The target is a YCII-related domain-containing protein from Actinomycetes.

Target sequence: MFVITLSYVADLDRIDEAMDDHREWVDGQFEDGVFVASGAMVPRTGGVILAAGLERPELEARLALDPFQQKGLAEYTIVEFAPRKVVPGLERLQA

Starting minibinder: QSFYQQNLRELAQRGSPRSLRRIFRLMVRRIIRQGRRSGSIEEAIEEVDSLVDLHQELLAEMAREEASQ

The predicted pose of the binder on its target:
Amino acid sequence: MFVITLSYVADLDRIDEAMDDHREWVDGQFEDGVFVASGAMVPRTGGVILAAGLERPELEARLALDPFQQKGLAEYTIVEFAPRKVVPGLERLQA
Amino acid sequence: QSFYQQNLRELAQRGSPRSLRRIFRLMVRRIIRQGRRSGSIEEAIEEVDSLVDLHQELLAEMAREEASQ
């Protein structure tokens, strides 16, 4: 399972211009069942993504297709962890 | 080589056939959507055709490597 942070490295007007393309990319990851959750940081300096059901090389390939990455608008960190405990109904995250 | 081709080749070196198929599908969808938005449909079709050929080649290479273990 992965925690991804993206930190904006451009003005919010540049981010907002690309936001629709970015959200379309995000929606595709949810449709493929690899994103579990995503949302804006508070305060709005970037985003956080939870991903599961894939290996690190595939995650890296998916992030490379993010419009924010391709336009140089954000920097990413990836933390992999083994979920020892999940709430009832989310046991798929432990695979 | 395009950005898509390079990304797909890199994934084939480190990932699984399942991962390669999922990324290929994602790339095709994105290329077609961008082509429709920009009115560059012919260019989008050419890019998809080259990716289809590469994808098939990479899957075949991965299958041969697995069989030779």

Every structure and outcome here is computed, and none rests on a binding measurement.

What happens when p.Arg22Asn shortens a side chain in the binder's second helix?

Result: The modelled interaction gets stronger, and this mutant becomes the baseline. Arg22 forms a salt bridge with target Glu58 and a hydrogen bond to the Gly53 backbone, but lies near the positive Arg62. Asn22 hydrogen-bonds to Glu58 without that repulsion, which may explain the gain. Binder Ser16 and Ser19 also gain hydrogen bonds to target Glu55, while salt bridges from binder Arg33 to target Glu24 and binder Arg37 to target Asp21 disappear.

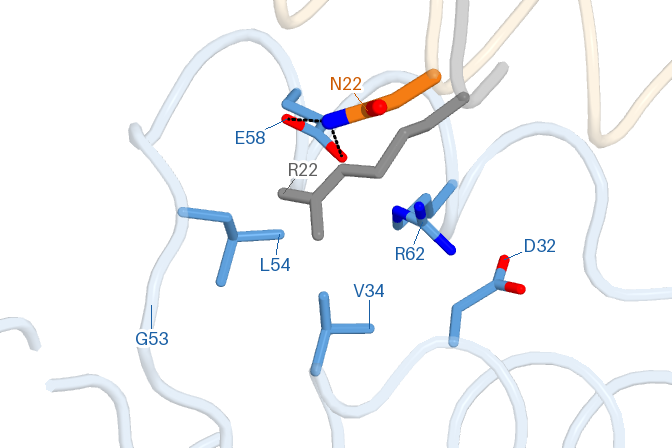
The change p.Arg22Asn near target Glu58 and Arg62, with the old side chain gray, the new one orange and target residues blue. Throughout, dashed lines are the polar contacts of just the one model drawn; the discussion ignores those that don't recur across predictions.

Does p.Arg33Lys, further along that helix, make a difference?

Result: It is predicted to be neutral, so the baseline stays. Arg33 only grazes target Glu24, whereas lysine packs against it and forms a salt bridge, evidently adding little.

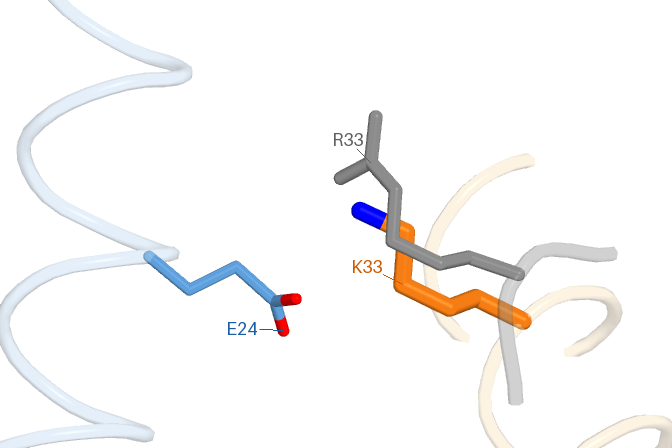
The change p.Arg33Lys beside target Glu24.

How does p.Leu26Val, a smaller hydrophobic residue in the second helix, fare?

Result: Predicted binding is about the same, and Leu26 stays. Both side chains rest on target Leu65, and binder Arg33 regains its salt bridge to target Glu24 without evident benefit.

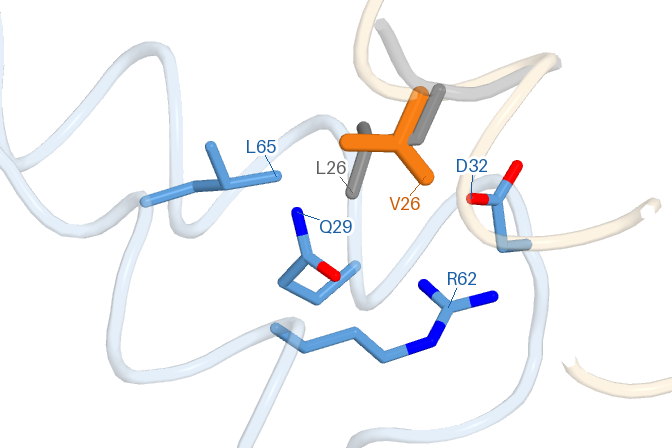
The change p.Leu26Val with target Gln29, Asp32, Arg62 and Leu65.

What about the combination p.Phe3Met/p.Ser16Ile/p.Leu26Val?

Result: The predicted effect is strongly negative, and the mutant has no reliable placement on the target. In the baseline, first-helix Phe3 covers target Ala64 and Leu65, and loop residue Ser16 hydrogen-bonds to target Glu55. Isoleucine has no hydroxyl to offer, a plausible cost, but the blame cannot be divided among the changes.

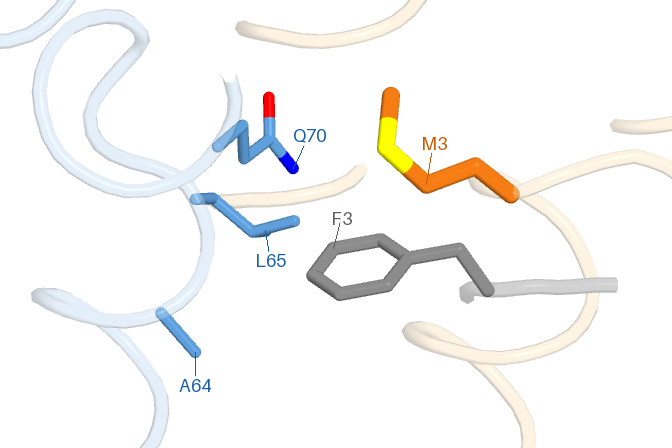
The change p.Phe3Met with target Ala64, Leu65 and Gln70.

And p.Phe3Ile/p.Asn7Met/p.Arg29Thr, spread over the first two helices?

Result: This mutant is a poorer predicted binder. Met7 extends Asn7's contact with target Ala61 to Ala64 and Leu65, but Ile3 loses the phenyl ring's hold on those residues. Thr29 gives up a salt bridge to target Asp32, which binder Arg25 takes over while approaching target Arg62. The losses may outweigh the new packing.

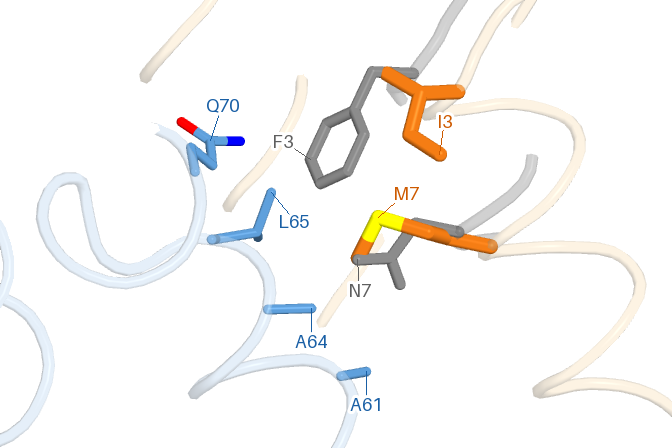
The changes p.Asn7Met and p.Phe3Ile with target Ala61, Ala64, Leu65 and Gln70.

What follows when p.Arg30Leu removes a charge from the second helix?

Result: The change is predicted to be beneficial and joins the baseline. Arg30 hydrogen-bonds to target Gln70 and the Leu65 backbone, whereas leucine packs against Leu65. Covering this greasy residue may be worth more than polar bonds that compete with water.

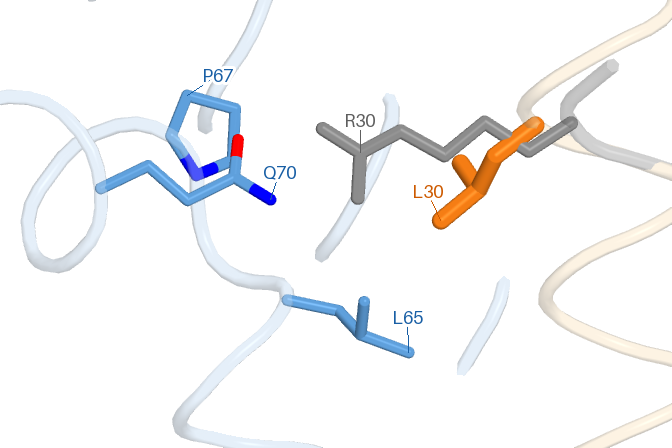
The change p.Arg30Leu with target Leu65, Pro67 and Gln70.

With Leu30 in place, what does p.Leu26Val do?

Result: Now the modelled interaction gets weaker, so Leu26 remains. Valine still touches target Leu65, but binder Arg29 comes near the like-charged target Arg62. That repulsion may contribute, and a change tolerated in one background need not be tolerated in another.

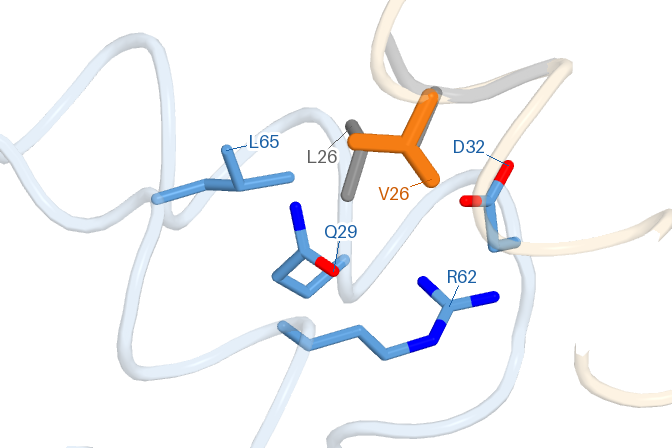
The change p.Leu26Val amid target Gln29, Asp32, Arg62 and Leu65.

Does p.Ser68Ala, near the end of the binder's third helix, matter?

Result: The predicted effect is negligible, and the baseline stands. Neither serine nor alanine makes lasting contact with the target.

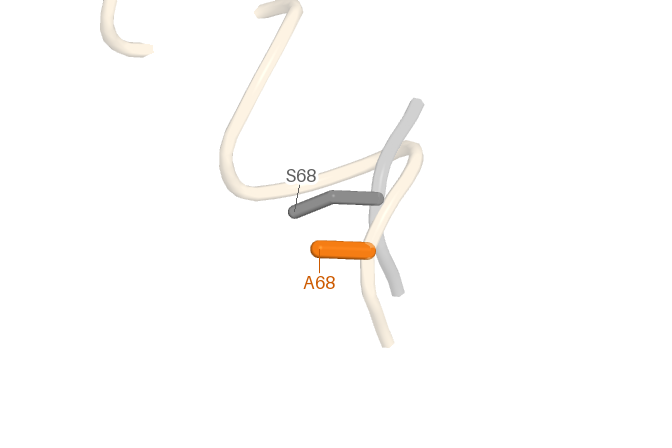
The change p.Ser68Ala, with no target residue close enough to be drawn.

What does p.Arg14Ser do at the end of the first helix?

Result: The mutant is predicted to bind more weakly. Arg14 lies against target Pro57 and forms a salt bridge with Glu60. Serine keeps only the proline contact, suggesting that the charge pair matters.

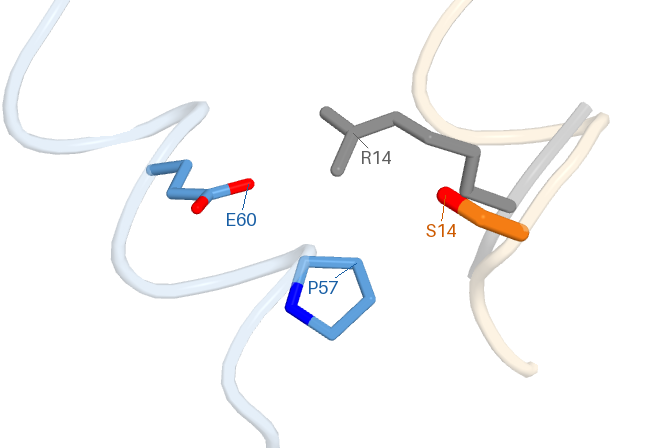
The change p.Arg14Ser with target Pro57 and Glu60.

How about p.Arg25Leu in the second helix?

Result: This change is predicted to be neutral and is not kept. Neither residue steadily engages the target, so the leucine apparently has nothing to cover.

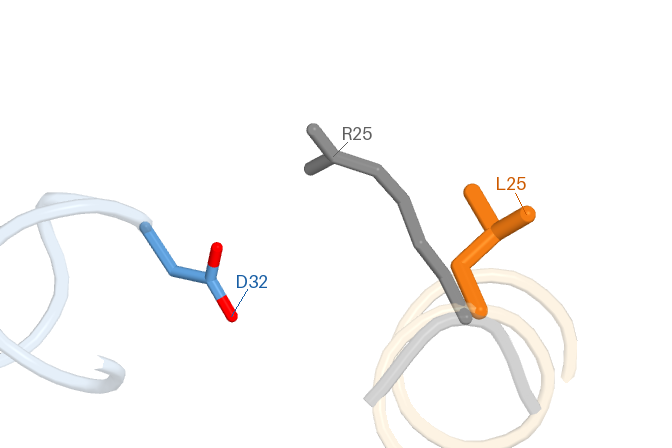
The change p.Arg25Leu near target Asp32.

What if p.Arg14Trp installs a large aromatic ring?

Result: It is predicted to be highly deleterious, leaving no dependable binding arrangement. Like serine, tryptophan cannot replace arginine's salt bridge to target Glu60, and its rigid bulk may also fit poorly beside Pro57.

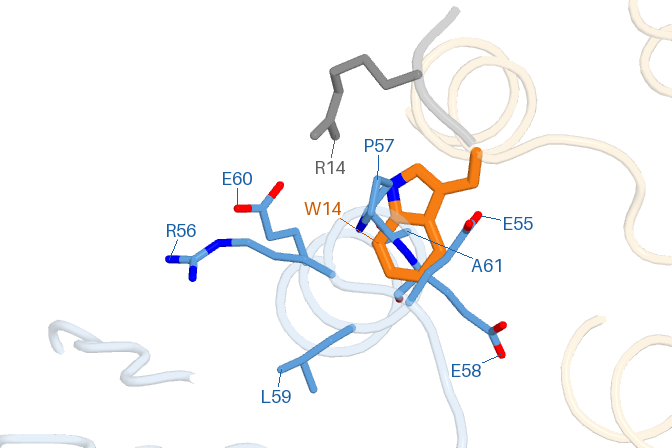
The change p.Arg14Trp, laid onto the earlier design's pose, with target residues Glu55 to Ala61.

Where does p.Ile23Val/p.Arg37Lys/p.Glu65Arg, in the second and third helices, lead?

Result: The predicted effect is positive, and all three changes enter the baseline. Val23 keeps isoleucine's packing on target Glu58 and Ala61 but no longer touches Arg62. Lys37 preserves the salt bridge to target Glu24, and binder position 65 has no steady contact either way. Added positive charge might suit this acidic surface, but the contacts offer no clear explanation and no change is isolated.

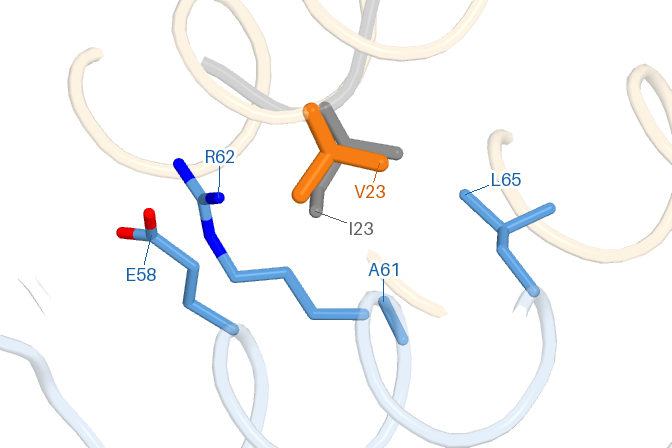
The change p.Ile23Val with target Glu58, Ala61, Arg62 and Leu65.

What comes of making a first-helix position hydrophobic with p.Asn7Ile?

Result: The modelled interaction is essentially unchanged, so Asn7 stays. Isoleucine packs on target Ala61, Ala64 and Leu65 but forfeits asparagine's hydrogen bond to the Ala61 backbone. Binder Phe3 also loses target Ala64, and binder Val23 loses target Glu58, so gains and losses may cancel.

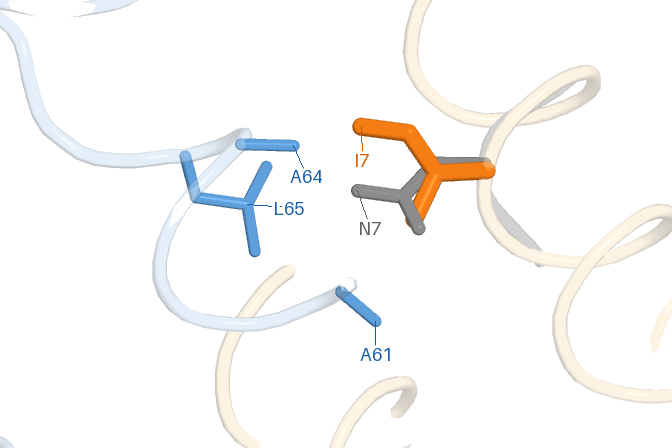
The change p.Asn7Ile with target Ala61, Ala64 and Leu65.

How does p.Asn7Leu/p.Asn22Arg/p.Leu30Gln compare?

Result: Together the changes are predicted to be neutral, and none is kept. Leu7 trades the backbone hydrogen bond for broader packing, while binder Phe3 and Leu11 lose contact with target Leu65 and Ala61, respectively. Arg22 again pairs with target Glu58 near Arg62, and Gln30 bonds to the target Leu65 backbone instead of packing. Undoing earlier gains carries no evident cost here, which the contacts do not explain.

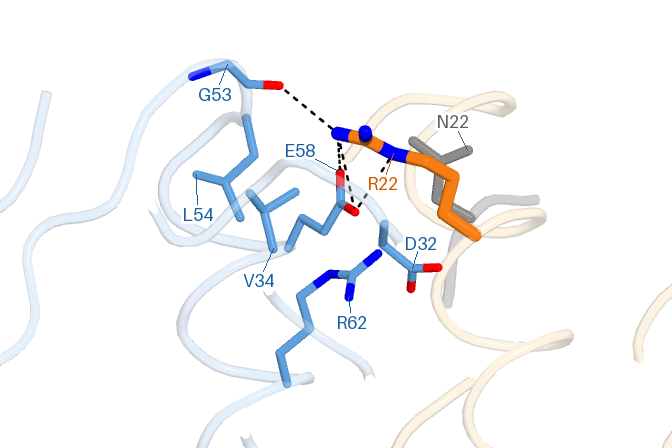
The change p.Asn22Arg with target Gly53, Glu58 and Arg62.

What happens with p.Gly15Ser, in the loop between the first two helices?

Result: The predicted effect is negative. Either residue only brushes target Glu55 and Pro57, but binder Ser16 loses its hydrogen bonds to Glu55, and binder Ser19 its packing there. Glycine's backbone freedom probably lets the loop position these serines.

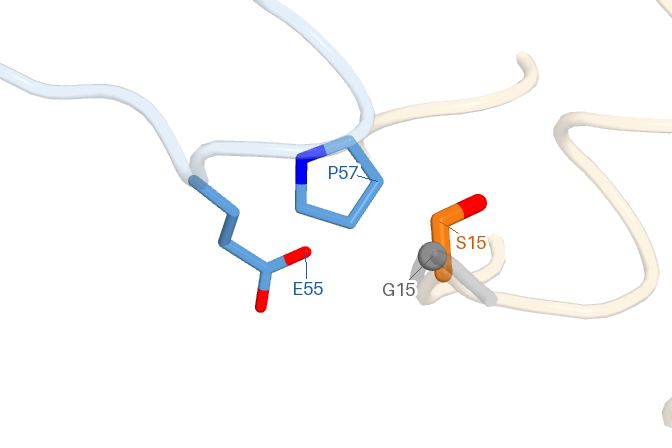
The change p.Gly15Ser with target Glu55 and Pro57.

What about larger side chains, through p.Asn7Gln/p.Leu11Tyr/p.Ser19Gln?

Result: This is a much poorer predicted binder, with no trustworthy docked structure. In the baseline, binder Asn7 and Leu11 sit against target Ala61, Leu11 also meets Pro57, and binder Ser19 hydrogen-bonds to target Glu55 and Glu58. Crowding is plausible, though no single change can be blamed.

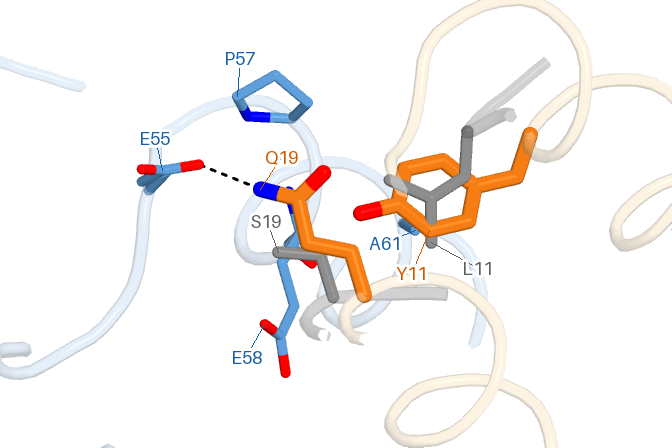
The changes p.Leu11Tyr and p.Ser19Gln with target Glu55, Pro57, Glu58 and Ala61.

And how does p.Phe3Trp/p.Leu11Ile/p.Lys37Ser fare?

Result: The modelled interaction gets far weaker. Trp3 keeps target Ala64 and Leu65 but loses Gln70, Ile11 shifts from target Ala61 toward Glu58, and Ser37 drops the salt bridge to target Glu24. Binder Asn7 also lets go of Ala61, suggesting that the first helix sits less well.

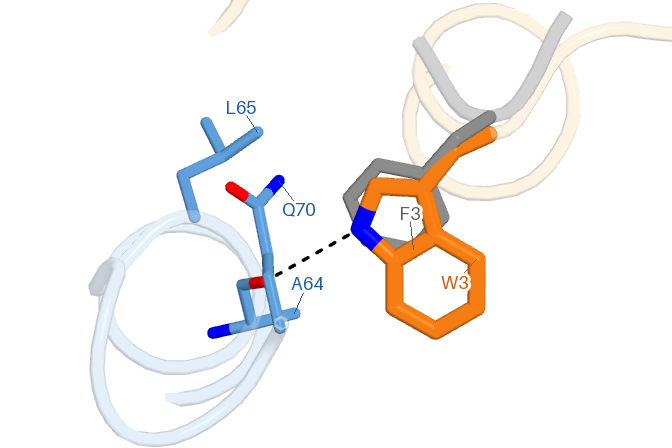
The change p.Phe3Trp with target Ala64, Leu65 and Gln70.

The best design carries p.Arg22Asn/p.Ile23Val/p.Arg30Leu/p.Arg37Lys/p.Glu65Arg and is predicted to bind far more tightly than the start, with a confidently modelled interface.

Final sequence: QSFYQQNLRELAQRGSPRSLRNVFRLMVRLIIRQGRKSGSIEEAIEEVDSLVDLHQELLAEMARREASQ

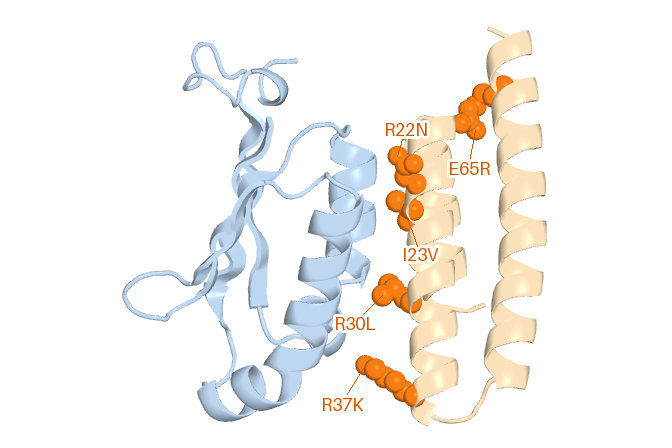
The final complex, with the target pale blue, the binder pale orange and side chains that differ from the start as orange spheres.

So what does this target want? The predictions favor hydrophobic cover for the helix bearing its Pro57, Ala61, Ala64 and Leu65, supplied by binder Phe3, Tyr4, Leu11, Val23, Leu26, Met27 and Leu30. Binder position 7 accepts either asparagine's hydrogen bond or isoleucine's packing.

Around that patch, they favor small polar partners for target Glu55 and Glu58: binder Ser16, Ser19 and Asn22, with Gly15 shaping the loop. Positive side chains meet the outer acids, with binder Arg14 reaching target Glu60, binder Arg29 reaching target Asp32, and binder Arg33 and Lys37 reaching target Glu24.

They argue against replacing binder Arg14 or Gly15, shrinking Leu26 alongside Leu30 and, less firmly, placing positive charge near target Arg62. Replacing binder Phe3 or Leu11 also looks risky, although those changes appear only in combinations.